The starting design was a 92-residue helical minibinder that set its second and fourth helices against a bacterial (S)-ureidoglycine aminohydrolase cupin domain-containing protein. All structures and binding outcomes described here were computed, and none was measured in an assay.

Target sequence: MSKIIVTKLTEKEITDRKIKSWPIWSKEISRFSWTYDSDEECQILEGEFRVETAEGIFEVKAGDFVVFKKGLECVWDITKPVRKHYNFPE

Starting binder sequence: SKEEMLREFREILAEIEKDPSDETAHSARRKLFKLAKRAKRIALGEEEDEDPEEGAEVLREIKRQFRRFMRRNPRLSRSFREQAENFADYLV

Computed backbone of the complex, before any changes:
């Protein structure tokens, strides 16, 4: 099973999940390691970045919805400043 | 309780001041999110046996204390400061 899922939500799904009420995270152009000790759901509002994992490199950009699964070890490589909603389901 | 939530909040801030690393920021973000979510549920009347006004007071006090924390710590990175301001907005 992949530990990162990149997809796109419909407007109905964004509304139904109340994603716009989730808190905001922002990060400038940078490269850093990240380990997920819990699942994190993200709606990308601005930016572009790569997530480098043992399974491959995942390209992410504004409009994407991303699920990072618990246990994922990765490197974020931000090429355009990121702004996103985030949620810790559980 | 109100006092318990505020004590927990202050402990999280102390961890950030002691070690403002990316790892501490990641852990603090998750902890702060859970605390704020609990207070919001109480304020909305979604928690049995909890006073909604106390939940609202916790949110207001956390916001006030967090903004004071930011003023006391001007050397935090731009990214960290932006994340902190976004969190303060979430508390409203």
């Amino acid at each position: 099973m992949s530990k990162i899922i990149v997809t796109k939500l419909t407007e109905k799904e964004i509304t139904d999940r109340k994603i716009k009420s989730w808190p905001i995270w922002s990060k400038e152009i940078s490269r850093f390691s990240w380990t997920y000790d819990s699942d994190e759901e993200c709606q990308i509002l601005e930016g572009e970045f790569r997530v480098e994992t043992a399974e491959g490199i995942f390209e992410v950009k504004a409009g994407d919805f991303v699920v990072f699964k618990k246990g994922l070890e990765c490197v974020w490589d931000i090429t355009k400043p990121v702004r996103k909603h985030y949620n810790f389901p559980e | 309780s109100k006092e318990e939530m505020l004590r927990e909040f202050r402990e999280i801030l102390a961890e950030i001041e002691k070690d403002p690393s990316d790892e501490t920021a990641h852990s603090a973000r998750r902890k702060l999110f859970k605390l704020a979510k609990r207070a919001k549920r109480i304020a909305l009347g979604e928690e049995e046996d909890e006073d909604p006004e106390e939940g609202a007071e916790v949110l207001r006090e956390i916001k006030r204390q967090f903004r004071r924390f930011m003023r006391r710590n001007p050397r935090l990175s731009r990214s960290f400061r932006e994340q902190a301001e976004n969190f303060a907005d979430y508390l409203v």

On binder helix 2, His26 hydrogen-bonded to target Trp34. Arg29 lay against target Trp25 and Tyr86 and formed a salt bridge with target Glu40, Arg30 paired with target Asp37, and Phe33 rested on target Pro23, Asn87 and Phe88. On helix 4, Ser79, Glu82, Gln83, Asn86 and Tyr90 lined the target segment from Pro23 to Ser26.

Each step was compared with the parent sequence, the best design up to that point. Residues belong to the binder unless marked as the target's.

## Step 1: Tyr90 to Trp

The Tyr90 to Trp variant was predicted to bind tighter than the starting design and became the parent sequence. Tryptophan kept the packing against target Pro23 and added a hydrogen bond to the backbone of target Ser21, while Lys34 gained a salt bridge with target Glu90. The indole probably suited this site because it could cover the proline while donating a hydrogen bond.

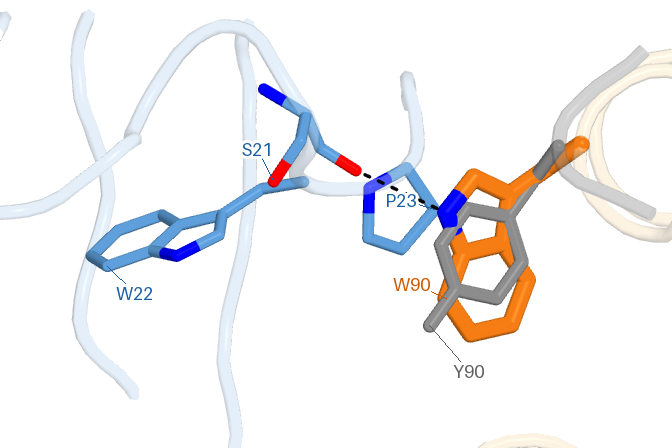
Tyr90 to Trp beside target Ser21, Trp22 and Pro23, with the old side chain in gray, the new one in orange and target residues in blue. Throughout, dashed lines are the polar contacts of just the one model drawn; only those that persist from model to model count as bonds in the text.

## Step 2: Arg30 to Tyr and Ser79 to Asp

With Arg30 to Tyr and Ser79 to Asp, computed binding was superior to that of the parent sequence, and both were kept. Position 30 gave up its salt bridge with target Asp37, stayed against target Phe88 and reached target Ser38. At position 79, a hydrogen bond to target Lys27 became a salt bridge. Either the aromatic packing or the new charge pair could have supplied the gain.

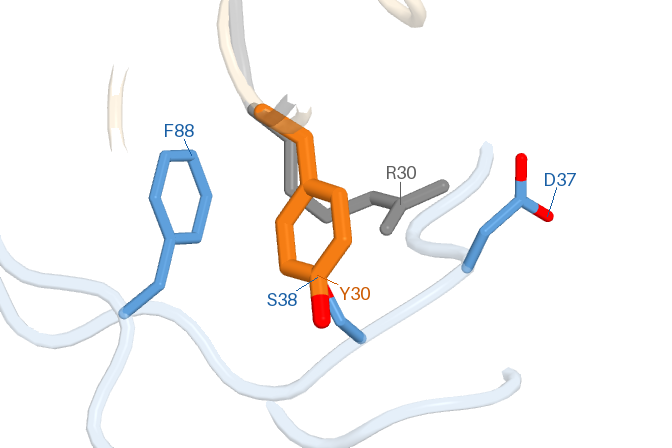
Arg30 to Tyr with target Asp37, Ser38 and Phe88.

## Step 3: His26 to Ile and Tyr30 to Trp

On this prediction, His26 to Ile with Tyr30 to Trp would make binding much weaker, so neither was retained. Isoleucine still touched target Trp34 but could not reproduce the histidine's hydrogen bonds to that residue and the backbone of target Thr35. Trp30 kept target Phe88 and lost target Ser38. The costs of the two substitutions could not be separated.

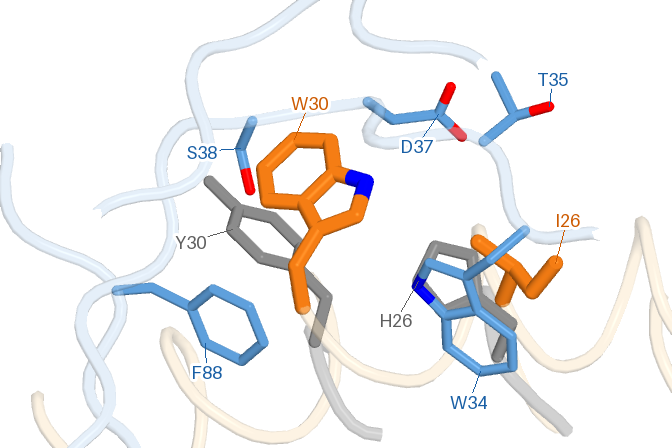
His26 to Ile and Tyr30 to Trp with target Trp34, Thr35, Asp37, Ser38 and Phe88.

## Step 4: Arg29 to Gln and Phe33 to His

After Arg29 to Gln and Phe33 to His, the modelled interface was plausibly far less stable, and the parent sequence stood. Gln29 hydrogen-bonded to target Tyr86 but lacked the arginine's salt bridge with target Glu40 and its contact with target Trp25. His33 remained against target Pro23 and Phe88. Removing a charge pair and placing a polar ring on a hydrophobic patch may both have contributed.

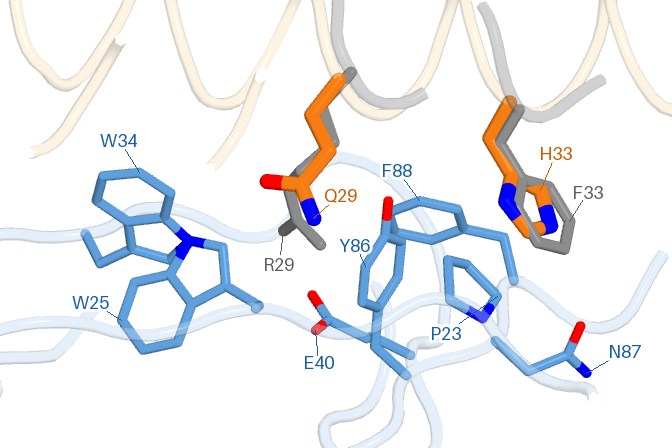
Arg29 to Gln and Phe33 to His among target Pro23, Trp25, Glu40, Tyr86 and Phe88.

## Step 5: Tyr30 to Trp and Gln83 to Met

Predicted binding with Tyr30 to Trp and Gln83 to Met was judged far worse, and the pair was dropped. This time Trp30 hydrogen-bonded to target Ser38. Gln83 had lain against target Trp25 and bonded to the backbone of target Ser26, whereas methionine made no lasting contact. Glu82 also lost its bond to that serine. Weaker anchoring to this strand was a likely factor, although the bulkier Trp30 may have shared the cost.

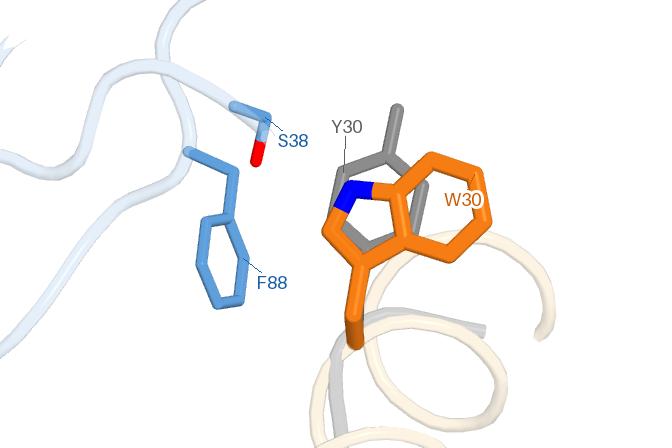
Tyr30 to Trp beside target Ser38 and Phe88.

## Step 6: Gln83 to Asn

The Gln83 to Asn variant was predicted to bind tighter and was carried forward. Asparagine preserved the contacts with target Trp25 and the backbone of target Ser26, and added a hydrogen bond to the serine's side chain. Asp79 also reached the backbone of target Glu28, despite nearing its negative charge. The shorter amide may have let helix 4 sit more snugly against the strand.

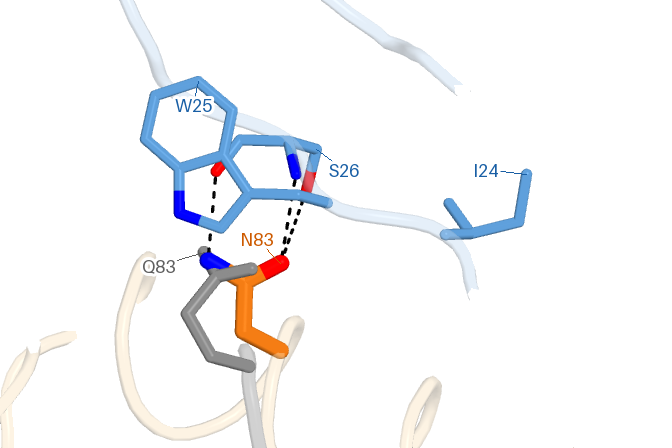
Gln83 to Asn with target Ile24, Trp25 and Ser26.

## Step 7: Asp79 to Arg

Set against the parent sequence, Asp79 to Arg gave far inferior computed binding and was discarded. Arginine formed a salt bridge with target Glu28, but lost the hydrogen bond to that residue's backbone and replaced the salt bridge to target Lys27 with a close approach of positive charges. Pairing with the lysine appeared to matter more than pairing with the glutamate.

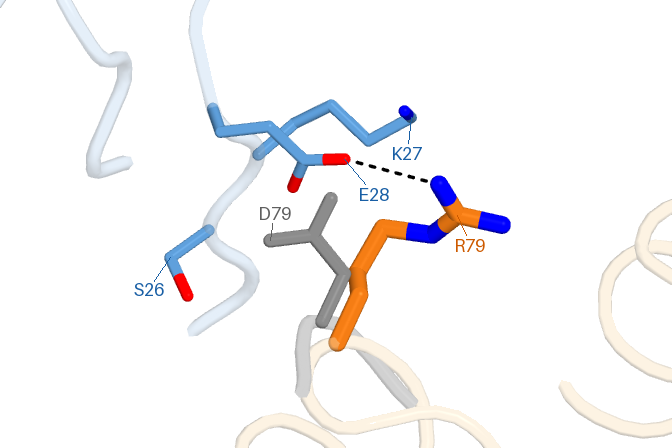
Asp79 to Arg with target Ser26, Lys27 and Glu28.

## Step 8: Phe33 to Ser and Asp79 to Glu

Together, Phe33 to Ser and Asp79 to Glu were expected to weaken binding greatly, and neither was kept. The small serine touched only target Phe88, leaving target Pro23 and Asn87. Glu79 maintained the salt bridge with target Lys27, but Glu82 and Asn83 lost hydrogen bonds to the side chain of target Ser26. The missing ring was a plausible cause, though the longer acid could also have disturbed helix 4.

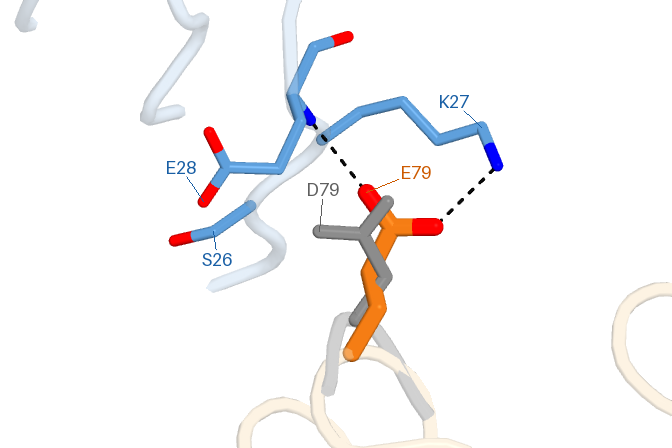
Asp79 to Glu beside target Ser26, Lys27 and Glu28.

## Step 9: Ser27 to Ala and Ala56 to Leu

The modelled interface after Ser27 to Ala and Ala56 to Leu was plausibly more stable, and both entered the parent sequence. Neither position had made a persistent target contact. Ala27 now only grazed target Trp34, and Leu56, on helix 3, still made none. His26 gained packing against target Trp25 but lost its hydrogen bonds, and Arg29 left that tryptophan. These contacts did not explain the gain, which might instead have reflected a better-stabilized binder fold.

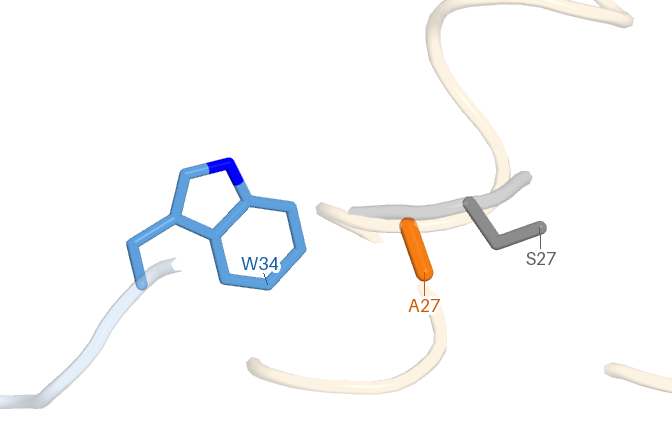
Ser27 to Ala near target Trp34.

## Step 10: Asp79 to Glu and Glu82 to Asp

With Asp79 to Glu and Glu82 to Asp, predicted binding was judged worse, and the parent sequence was unchanged. Glu79 held the salt bridge with target Lys27 but no longer packed against target Glu28, and position 82 lost its marginal contact with target Ser26. A salt bridge from Asp22 to target Lys27 also disappeared, as did the contact of His26 with target Trp25. Since charge was conserved, side-chain length seemed to matter at one or both sites.

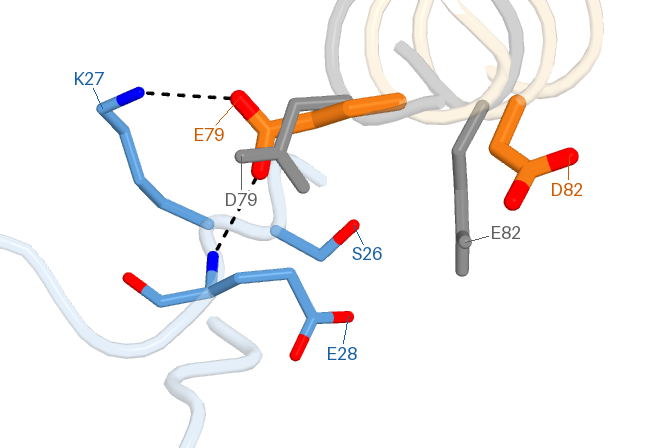
Asp79 to Glu and Glu82 to Asp with target Ser26, Lys27 and Glu28.

## Step 11: Asp79 to Tyr and Asn83 to Leu

The variant with Asp79 to Tyr and Asn83 to Leu was predicted to bind far more weakly and was set aside. It could not be placed reliably on the target, so its contacts were unknown. It lacked both the acid that had paired with target Lys27 and the amide that had bonded to target Ser26, which may have left helix 4 poorly anchored.

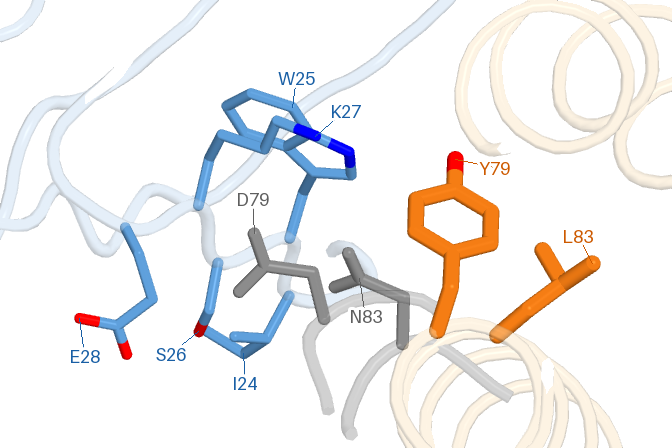
Asp79 to Tyr and Asn83 to Leu with target residues Ile24 through Glu28.

## Step 12: His26 to Leu and Asn83 to Leu

Computed binding with His26 to Leu and Asn83 to Leu was far inferior, and neither was adopted. Leu26 retained target Trp34 but not target Trp25. Leu83 kept none of the asparagine's contacts with target Trp25 and Ser26, and Asp79 lost its bond to the backbone of target Glu28. Leucine's side chain cannot hydrogen-bond to a strand, which may explain part of the joint loss.

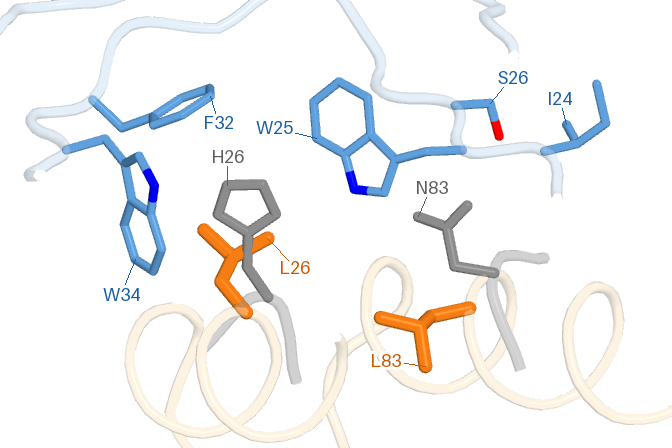
His26 to Leu and Asn83 to Leu with target Ile24, Trp25, Ser26, Phe32 and Trp34.

## Step 13: Asn86 to Asp

On this prediction, Asn86 to Asp would leave binding about the same, so Asn86 stayed. Aspartate kept the contact with target Ile24, and both it and Glu82 formed salt bridges with target Arg83. The new pairs brought no evident benefit, perhaps because their attraction only offset the cost of drawing charged groups away from water.

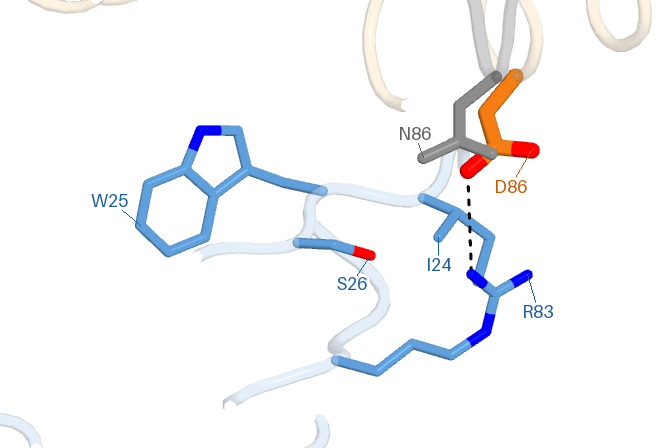
Asn86 to Asp with target Ile24, Trp25, Ser26 and Arg83.

## Step 14: Phe33 to Met

After Phe33 to Met, the modelled interface was plausibly much less stable, and phenylalanine was retained. Methionine touched target Pro23, Asn87 and Phe88, as the ring had, and also reached target Tyr86, while Lys34 lost its hydrogen bond to the backbone of target Phe88. The contacts alone hardly explained so large a drop. A flat, rigid ring may have filled this patch better than a flexible chain.

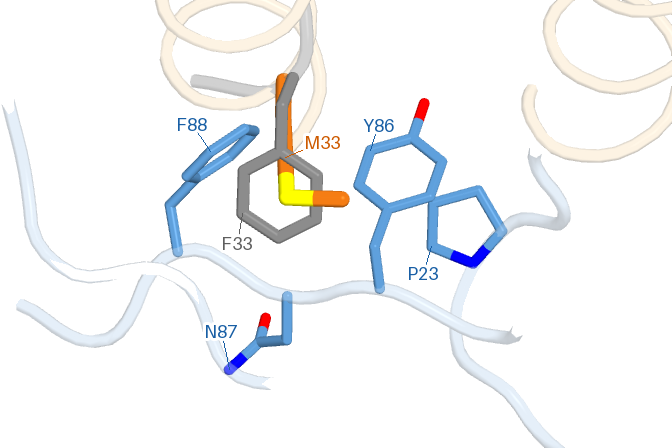
Phe33 to Met among target Pro23, Tyr86, Asn87 and Phe88.

## Step 15: Arg29 to His and Phe87 to Asn

Predicted binding with Arg29 to His and Phe87 to Asn was judged far worse, and both were rejected. No dependable bound arrangement emerged. In the parent sequence, Arg29 had paired with target Glu40 and lain against target Tyr86 and Phe88, while Phe87 only brushed target Tyr86. A shorter, mostly neutral histidine probably could not sustain the salt bridge, and removing Phe87 may have disrupted the binder's own packing.

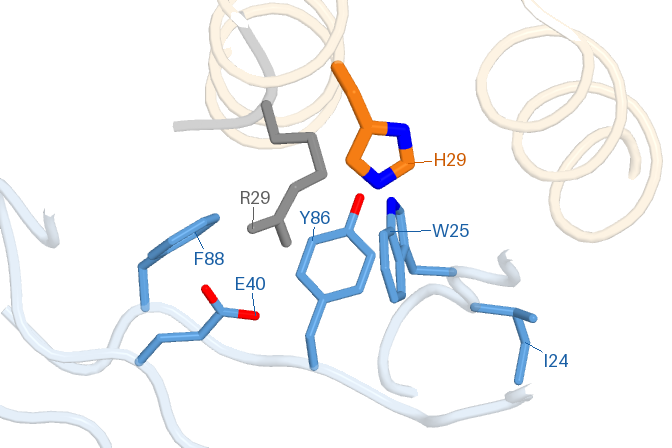
Arg29 to His, with the variant overlaid on the parent sequence's pose, beside target Ile24, Trp25, Glu40, Tyr86 and Phe88.

## Step 16: Asn83 to Ile

The Asn83 to Ile variant was predicted to bind much more weakly and was not kept. Its position on the target was uncertain, but isoleucine's side chain could not have replaced the hydrogen bond to the backbone of target Ser26. This single substitution agreed with the paired methionine and leucine variants in suggesting that position 83 needed a polar group.

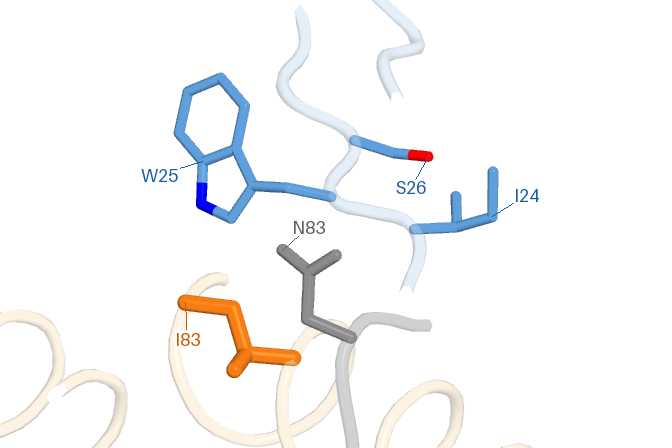
Asn83 to Ile with target Ile24, Trp25 and Ser26.

## Step 17: Tyr30 to Thr

Tyr30 to Thr gave computed binding inferior to that of the parent sequence, and tyrosine remained. Threonine still met target Phe88 but no longer reached target Ser38, and Lys34 lost its bond to the backbone of target Phe88. The smaller side chain probably covered too little of this surface.

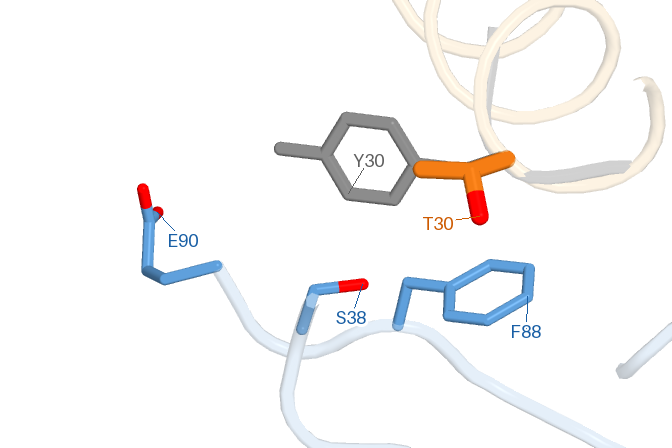
Tyr30 to Thr beside target Ser38, Phe88 and Glu90.

## The resulting design

The best design was the one obtained in step 9. It carried Ser27 to Ala, Arg30 to Tyr, Ala56 to Leu, Ser79 to Asp, Gln83 to Asn and Tyr90 to Trp. Its predicted binding was far better than that of the starting design, and its interface was modelled with confidence.

Final binder sequence: SKEEMLREFREILAEIEKDPSDETAHAARYKLFKLAKRAKRIALGEEEDEDPEEGLEVLREIKRQFRRFMRRNPRLSRDFRENAENFADWLV

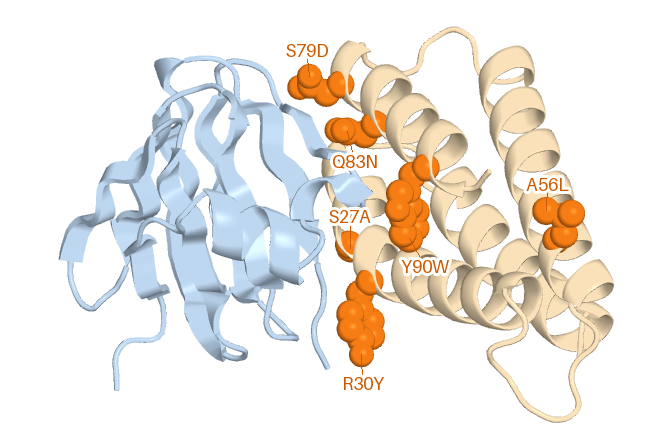
The final complex, with the target in pale blue, the binder in pale orange and side chains that differ from the start as orange spheres.

On helix 2, the predictions favored phenylalanine at position 33, against target Pro23, Asn87 and Phe88, and tyrosine at 30, spanning target Ser38 and Phe88. They also supported Arg29 opposite target Glu40 and His26 against target Trp25 and Trp34, although these were replaced only in paired substitutions. Ala27 and Leu56 were favored together. Asp22 and Lys34 supplied further polar contacts but were never varied.

On helix 4, the predictions favored a short acid at 79 for target Lys27, a short amide at 83 for the backbone of target Ser26, and tryptophan at 90 for target Ser21 and Pro23. Position 86 accepted asparagine or aspartate about equally. The changes to avoid, on these predictions, were a positive charge at 79, a hydrophobic side chain at 83, loss of the phenyl ring at 33, and threonine or, less certainly, tryptophan at 30.